Designing an antibody Fv against a PilZ domain-containing protein

The target is a PilZ domain-containing protein from Pseudomonadaceae, and the sequence here may be just one domain of it. The site combines a loop and strand near its N-terminus, neighboring strands, and the end of a helix that runs into its C-terminal tail.

Target sequence: MVGKSVQATMLVPRSNGRGLIFSEVRVVRAFDYPIAGRSFRFAIHPPVAPLGRVAYVISEFKTGRQCGLLHMKAKRRLISAAERHLAEVVRVQGETELVRLIEQTQAEGTLNDY

Starting antibody Fv: VH: QVQLQESGPGLVKPSETLSLTCTVSGFSVSDQNNHWVRQAPGKGLEWLGVIKNDGTTHYNTPFTSRLTISVDTSKNQFSLKLSSVTAADTAVYYCARSQHMALEHWGQGTLVTVSS VL: EIVLTQSPDFQSVTPKEKVTITCRASQSVRVSLHWYQQKPDQSPKLLIKHIALLESGIPSRFSGSGSGTDFTLTINSLEAEDAATYYCQQSYSSIRTFGQGTKLEIK

Co-folded model of the target and the binder:
């Protein structure tokens, strides 16, 4: 088993209403999640700026697209909390539509390796 | 403090294999994508290839038959082997890492001369 | 193969002036266009990633812009230490390519 760096970072997009802006965030956790037989990587990271009671953001790794928010501060169960959130997103949006949106966003350009 | 350092012979005979190693510190070689880039004297930069953290490789088209990039996780190193070299392979060879698709950190470079 | 063509190949510039270097891609590279500086006998150094994101430690006189296939690096008040060769690079393809370089000298 290869050790993981705790210093890994990723780029996430931000909207300021004027154009393309990116911020670098520290990756706290990363995991692979299956949707419609495809495997996608997600990251859990702090918000770019303070956002109410939000402790962490769930983002699709290659594009940095936000997929959810987490309010818990403890790190122990972050992956399982993110997986529960993604399962709800899949339930609401449908697997086919969610894969289409993820892949469309990735085709517009990736920001991160893994 | 991420650091990359190239090492290997500076002189290689024609038809032999050029072999270089990049030693990485401050980051795990398995948590990044590991690139080789070269620059012939007086010329521009030429991307050679990458070995990704999952072991997948991509090589620039002219090098697909001669280039091998590999990783040694126990030593935190990645390596380049370029077979059947000619004088055209004389260059400064750089190792580099990427995390955000760009080449964020570079080694100091090592000159390899192909000469009889 | 995605070809990146820089312009000009060479430019001699007076300190404090604005410098513009262009990079044209043979097909769209989306946001995956990056800029590097290489001083003589040194390794390349990343300046700008993803069109316009300035790398940590790079002076604010450097900026990047562009759309589609046309990209620009701007130095907005040239300093003597900016004499170097500048390269654009795309990472949209799994096979990365560099532009041919633009050498910048100080008058």
């Amino acid at each position: 088993m290869v050790g993981k760096s705790v210093q890994a970072t990723m780029l996430v997009p931000r909207s300021n209403g004027r154009g393309l802006i990116f911020s670098e965030v520290r990756v706290v956790r990363a995991f692979d999640y299956p949707i419609a037989g495809r495997s996608f990587r997600f990251a859990i990271h702090p918000p770019v700026a303070p956002l109410g009671r939000v402790a962490y953001v769930i983002s699709e790794f290659k594009t940095g697209r936000q997929c959810g928010l987490l309010h818990m501060k403890a790190k122990r169960r972050l992956i399982s909390a993110a997986e529960r959130h993604l399962a709800e997103v899949v339930r609401v949006q449908g697997e086919t539509e969610l894969v289409r949106l993820i892949e469309q966003t990735q085709a517009e350009g990736t920001l991160n390796d893994y | 403090q991420v650091q990359l350092q190239e090492s290997g012979p500076g002189l290689v005979k024609p038809s032999e294999t050029l072999s270089l190693t990049c030693t990485v510190s401050g980051f795990s070689v398995s948590d990044q994508n590991n690139h080789w880039v070269r620059q012939a004297p007086g010329k521009g930069l030429e991307w050679l290839g990458v070995i990704k953290n999952d072991g997948t490789t991509h090589y620039n088209t002219p090098f697909t038959s001669r280039l091998t990039i590999s990783v040694d996780t126990s030593k935190n190193q990645f390596s380049l082997k370029l077979s059947s070299v000619t004088a055209a392979d004389t260059a400064v060879y750089y190792c580099a890492r990427s995390q955000h698709m760009a080449l964020e950190h570079w080694g100091q470079g090592t000159l390899v001369t192909v000469s009889s | 193969e995605i070809v990146l063509t820089q312009s000009p190949d060479f430019q001699s510039v007076t300190p404090k002036e604005k410098v513009t270097i262009t990079c044209r891609a043979s097909q769209s590279v989306r946001v995956s266009l990056h800029w590097y500086q290489q001083k003589p006998d040194q390794s390349p150094k990343l300046l700008i990633k993803h069109i316009a994101l300035l790398e940590s430690g790079i002076p604010s006189r450097f900026s990047g812009s562009g759309s589609g296939t046309d990209f620009t690096l701007t130095i907005n008040s040239l300093e003597a230490e900016d004499a170097a060769t500048y390269y654009c690079q795309q990472s949209y393809s799994s096979i990365r390519t560099f532009g041919q370089g633009t050498k910048l000298e100080i008058k």

Heavy-chain and light-chain residues belong to the antibody, and numbering runs sequentially along each chain instead of following an antibody scheme. All structures and outcomes are computed rather than measured, so read every effect on binding as a prediction. Each step makes a replacement in the parent, the best design so far, and is judged against it.

1. Is light-chain S32→N deleterious to binding of the target? Prediction: No, it is advantageous. The serine, in CDR-L1, only grazes target T110, whereas asparagine hydrogen-bonds to that residue's backbone. The longer amide probably reaches a partner that the short hydroxyl cannot. Light-chain R30 also gains contact with target G109, and light-chain I51 with target L20. This variant becomes the parent.

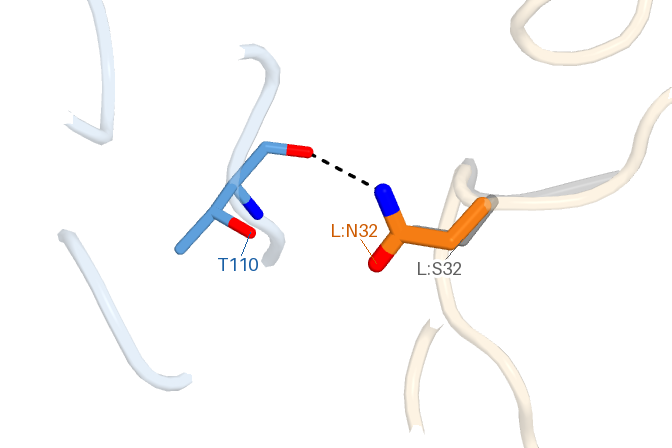
Light-chain S32→N beside target T110, with the old side chain gray, the new one orange and the target blue. Each close-up shows one of several predicted models, with close polar atoms joined by dashes; the text counts only contacts that most of the models share.

2. Would heavy-chain Q32→Y disrupt binding to the target? Prediction: No, it enhances binding. The CDR-H1 glutamine has no lasting contact with the target. Tyrosine rests against target Q7 and hydrogen-bonds to the backbone of A8, suggesting that a rigid ring with a polar tip suits this loop. New hydrogen bonds also join the backbone of heavy-chain D31 to target Q7, and heavy-chain Q99 to target T9. The replacement is carried forward.

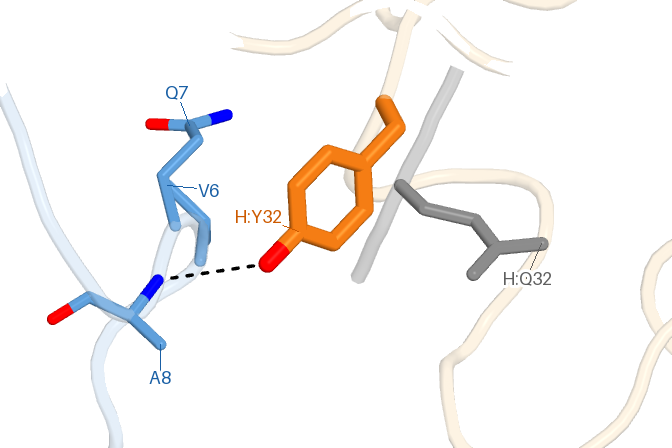
Heavy-chain Q32→Y with target V6, Q7 and A8.

3. What's the binding verdict on heavy-chain S98→K? Prediction: Unfavorable, with much weaker binding. In CDR-H3, serine's hydrogen bond to target D113 becomes a salt bridge, which looks attractive in isolation. Yet despite added contacts with target Y114, heavy-chain D31 and Y32 lose their hydrogen bonds to target Q7 and A8. Making room for the long lysine may shift the heavy chain away from that loop. Serine stays.

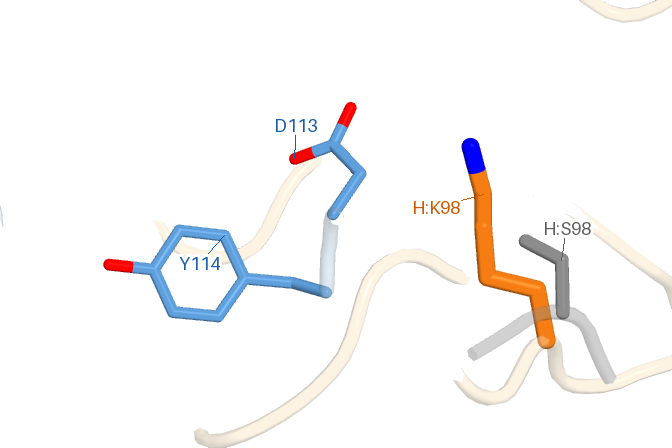
Heavy-chain S98→K with target D113 and Y114.

4. What's the effect of light-chain H50→I on binding? Prediction: Negative, and strongly so. The CDR-L2 histidine lies against target F22 and L111 and hydrogen-bonds to the L111 backbone. Isoleucine offers neither a flat ring nor a polar group, a plausible reason for the loss. The variant cannot be placed reliably on the target, so its contacts are unknown. The parent stands.

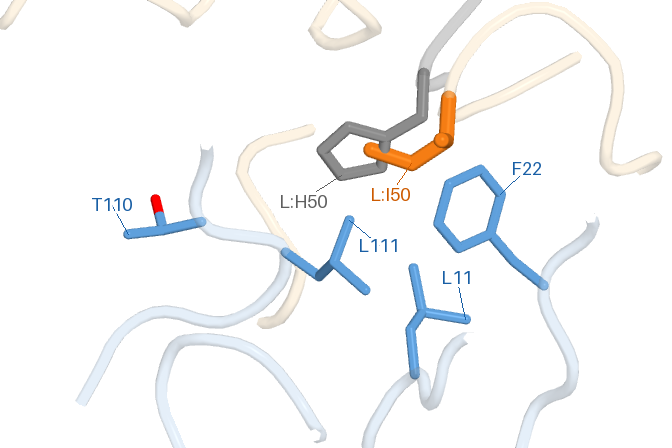
Light-chain H50→I with target L11, F22, T110 and L111.

5. Which tag fits the heavy-chain S98→T variant: better, worse or tie? Prediction: Tie. Threonine gives up the hydrogen bond to target D113, and heavy-chain Q99 loses bonds to the target backbone, at no evident cost. Taken with the lysine result, this suggests that small size matters more here than a bond to the aspartate. Serine is retained.

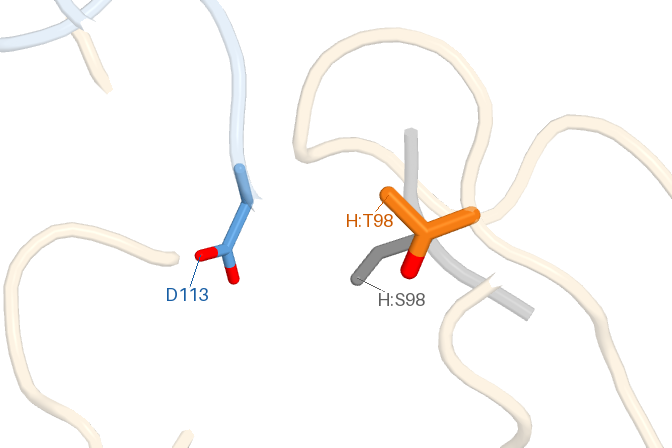
Heavy-chain S98→T beside target D113.

6. Is light-chain R96→S deleterious to binding of the target? Prediction: Yes, severely deleterious. The CDR-L3 arginine forms a salt bridge with target D113, while the serine variant yields no trustworthy model of the complex. A short, neutral side chain presumably cannot supply the charge or bulk that arginine brings beside the acidic tail. The parent keeps arginine.

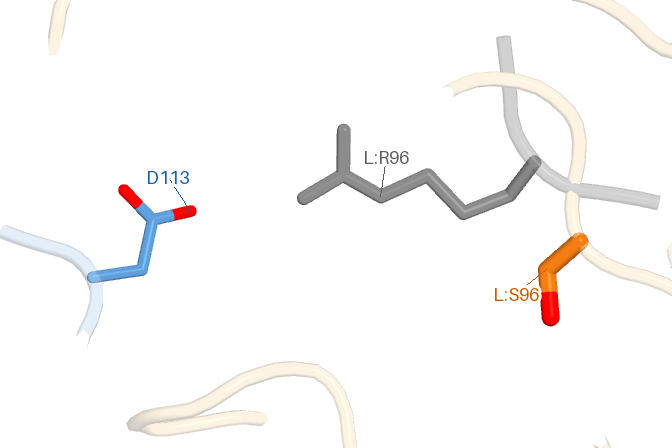
Light-chain R96→S beside target D113.

7. Would light-chain Y92→M disrupt binding to the target? Prediction: Yes, binding is weakened. This CDR-L3 tyrosine hydrogen-bonds to the backbone of target A107, near the end of the helix, whereas methionine merely brushes that residue. The replacement removes both a hydroxyl and an aromatic ring, so this step alone cannot tell which matters. Tyrosine stays.

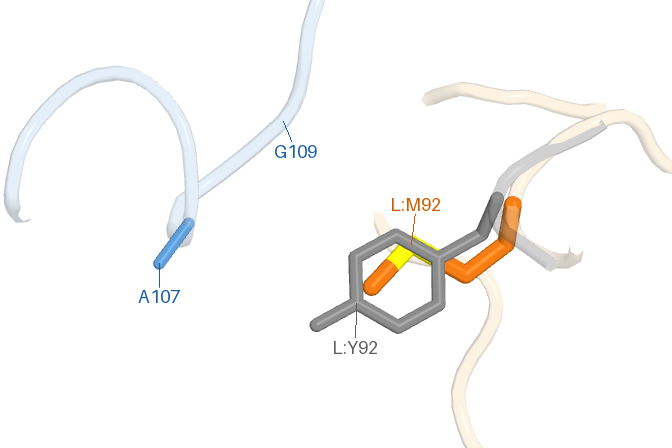
Light-chain Y92→M with target A107 and G109.

8. What's the binding verdict on heavy-chain H100→Y? Prediction: Indifferent, with no real change. The CDR-H3 histidine hydrogen-bonds to the side chain and backbone of target T9 and sits against M10, L11 and E24. Tyrosine covers the same patch, exchanging the backbone bond for one to target E24, while heavy-chain D31 and Y32 lose their bonds to target Q7 and A8. Gains and losses may cancel, and histidine remains.

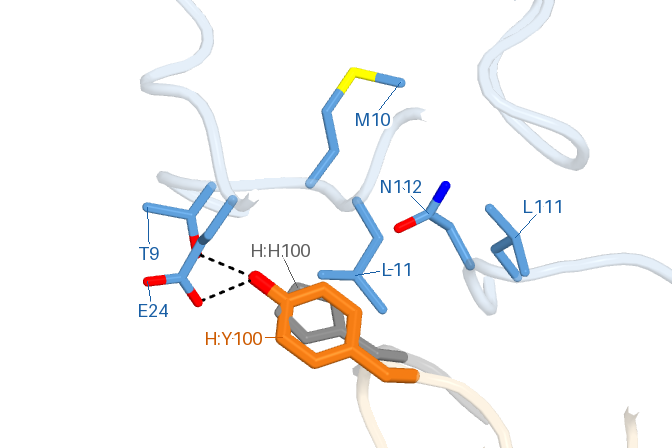
Heavy-chain H100→Y with target T9, M10, L11 and E24.

9. What's the effect of heavy-chain N53→Q on binding? Prediction: Positive, by a wide margin. Both amides, in CDR-H2, touch target Y114, but glutamine also hydrogen-bonds to target R41, probably thanks to its extra methylene. The surroundings adjust too. Heavy-chain K52 gains a salt bridge to target D113 as heavy-chain S98 lets go of it, heavy-chain D31 pairs backbone to backbone with target Q7, and the backbone of heavy-chain Q99 bonds to that same glutamine. This variant is the new parent.

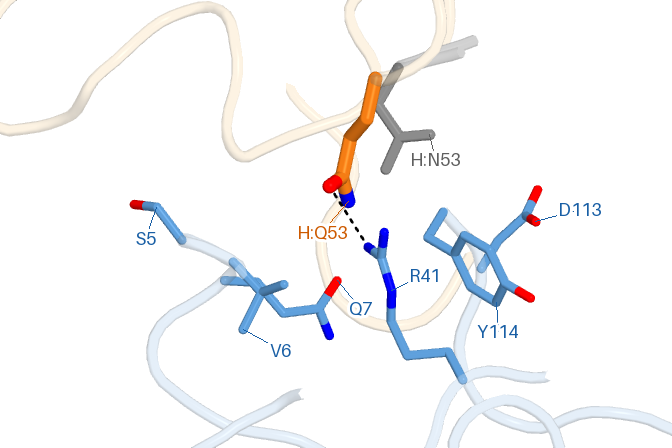
Heavy-chain N53→Q with target Q7, R41, D113 and Y114.

10. On this parent, which tag fits heavy-chain H100→Y: better, worse or tie? Prediction: Worse, by a lot. Tyrosine keeps histidine's contacts and adds hydrogen bonds to target E24 and the backbone of M10. However, the newly acquired bonds to target Q7 disappear, as does the bridge from heavy-chain K52 to target D113. In both parents the larger ring seems to unsettle the hold on the N-terminal loop, and this parent may have more to lose. Histidine stays.

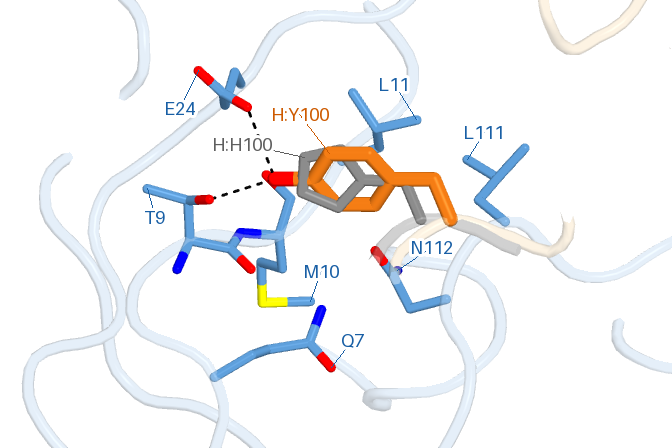
Heavy-chain H100→Y with target Q7, T9, M10, L11 and E24.

11. Is heavy-chain M101→Q deleterious to binding of the target? Prediction: Yes, highly deleterious. The CDR-H3 methionine nestles along the target's tail from T110 to D113. Glutamine hydrogen-bonds to target T110 and D113 but packs against less of that stretch. Heavy-chain D31 also loses contacts with target V6 and Q7, and heavy-chain K52 loses its salt bridge. The new bonds probably fail to repay the cost of burying an amide where a nonpolar side chain fits. Methionine is kept.

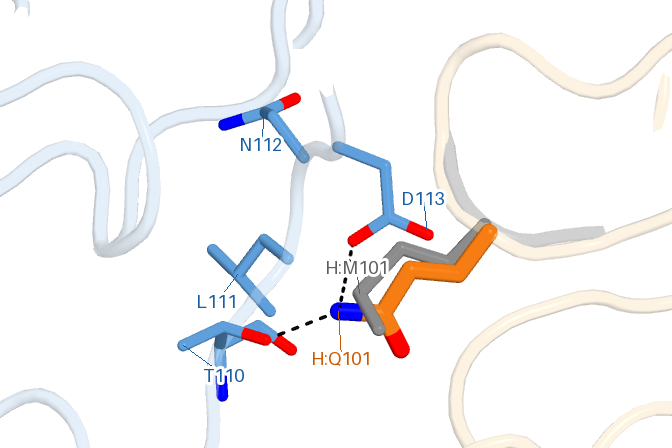
Heavy-chain M101→Q with target T110, L111, N112 and D113.

12. Would heavy-chain K52→M disrupt binding to the target? Prediction: No, binding looks undisturbed. This CDR-H2 position trades its salt bridge with target D113 for packing against target D113 and Y114. Heavy-chain N33 and D54 gain hydrogen bonds to the tail's backbone, which may help compensate for the missing charge. The parent is unchanged.

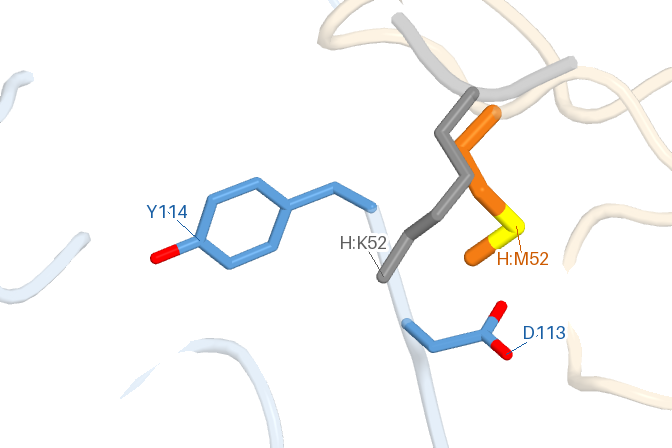
Heavy-chain K52→M with target D113 and Y114.

13. What's the binding verdict on light-chain Y92→F? Prediction: Indifferent, with binding much as before. In the current parent, tyrosine only skims target A107, and phenylalanine makes similarly faint contact with target A107 and G109. The hydroxyl appears dispensable here. Methionine's poorer showing hints that the ring matters, although that comparison involves a different parent. Tyrosine remains.

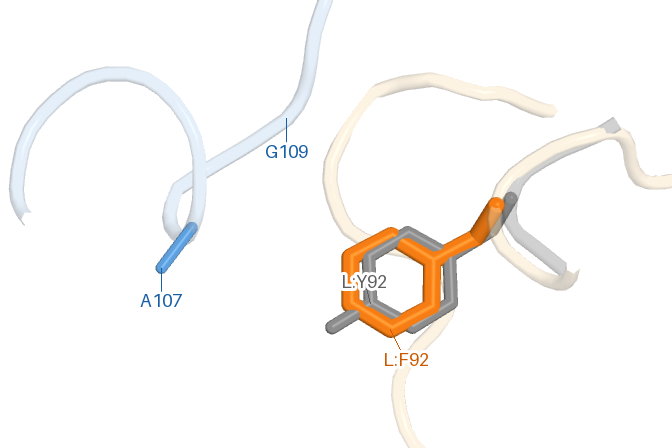
Light-chain Y92→F with target A107 and G109.

14. What's the effect of light-chain I51→P on binding? Prediction: Neutral. The CDR-L2 isoleucine leans on target L20, while proline has no persistent contact. That hydrophobic contact apparently contributes little, and the antibody loop seems to tolerate proline's restricted backbone. The replacement is not carried forward.

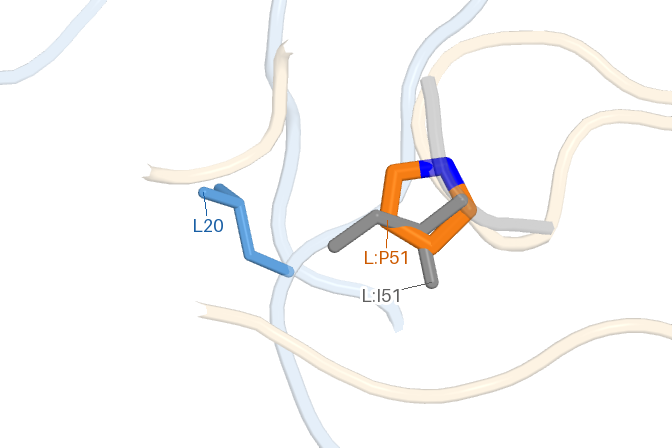
Light-chain I51→P beside target L20.

15. Which tag fits the heavy-chain Q53→Y variant: better, worse or tie? Prediction: Worse, and markedly so. Tyrosine still meets target Y114 but loses the hydrogen bond to target R41. Heavy-chain D31 gives up contacts with target V6 and Q7, and heavy-chain K52 its salt bridge. With asparagine and tyrosine both far behind glutamine, the position seems to call for a flexible polar group of a particular reach. Glutamine stays.

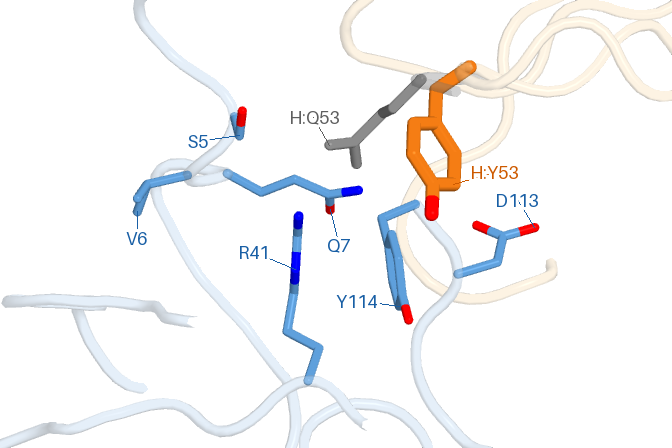
Heavy-chain Q53→Y with target V6, Q7, R41, D113 and Y114.

16. Is light-chain R30→H deleterious to binding of the target? Prediction: No, it is neutral. The CDR-L1 arginine lies against target E108 and G109, and histidine keeps only the former. Elsewhere, heavy-chain K52 and light-chain R96 lose their salt bridges to target D113, while heavy-chain N33 and S98 pick up contacts with it. The contacts do not fully explain why this exchange costs so little. The parent stands.

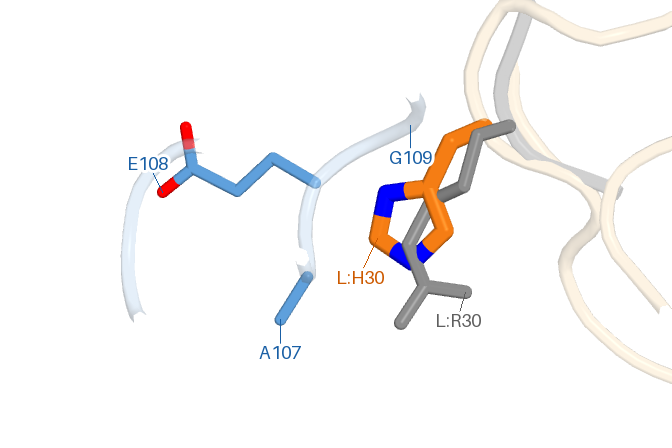
Light-chain R30→H with target A107, E108 and G109.

The best design overall comes from step 9 and combines light-chain S32→N with heavy-chain Q32→Y/N53→Q. It is predicted to bind far better than the starting antibody, and its interface is modeled with confidence.

Final antibody Fv: VH: QVQLQESGPGLVKPSETLSLTCTVSGFSVSDYNNHWVRQAPGKGLEWLGVIKQDGTTHYNTPFTSRLTISVDTSKNQFSLKLSSVTAADTAVYYCARSQHMALEHWGQGTLVTVSS VL: EIVLTQSPDFQSVTPKEKVTITCRASQSVRVNLHWYQQKPDQSPKLLIKHIALLESGIPSRFSGSGSGTDFTLTINSLEAEDAATYYCQQSYSSIRTFGQGTKLEIK

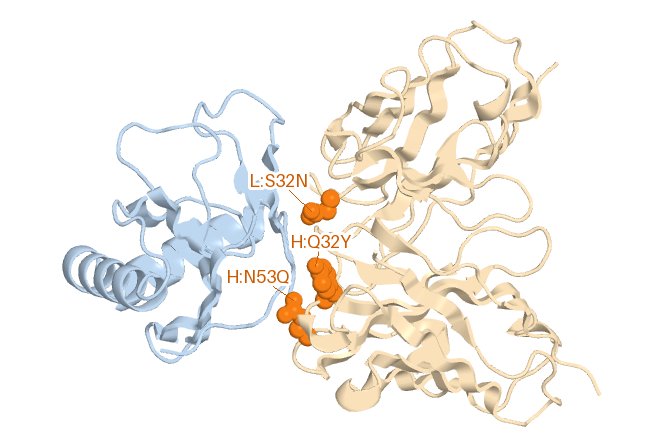
The whole final complex, with the target pale blue, the antibody pale orange and side chains that differ from the start as orange spheres.

The predictions favor a binder that holds the target's N-terminal segment and C-terminal tail together. Along the N-terminal segment, they favor tyrosine at heavy-chain 32 for packing and a backbone hydrogen bond, and the compact polar ring of heavy-chain H100 beside target T9. Along the tail, they favor nonpolar heavy-chain M101, an amide at light-chain 32, the hydrogen-bonding ring of light-chain H50, and the long, positive light-chain R96 near target D113. Glutamine at heavy-chain 53 is preferred for spanning target R41 and Y114.

Heavy-chain 98 is best kept small and light-chain 92 probably aromatic, while heavy-chain 52 and light-chain 30 and 51 tolerate the replacements tried. The predictions argue against lysine at heavy-chain 98, tyrosine at heavy-chain 53 or 100, and glutamine at heavy-chain 101. More broadly, they disfavor gaining a local hydrogen bond or salt bridge at the price of a looser hold on the loop around target Q7.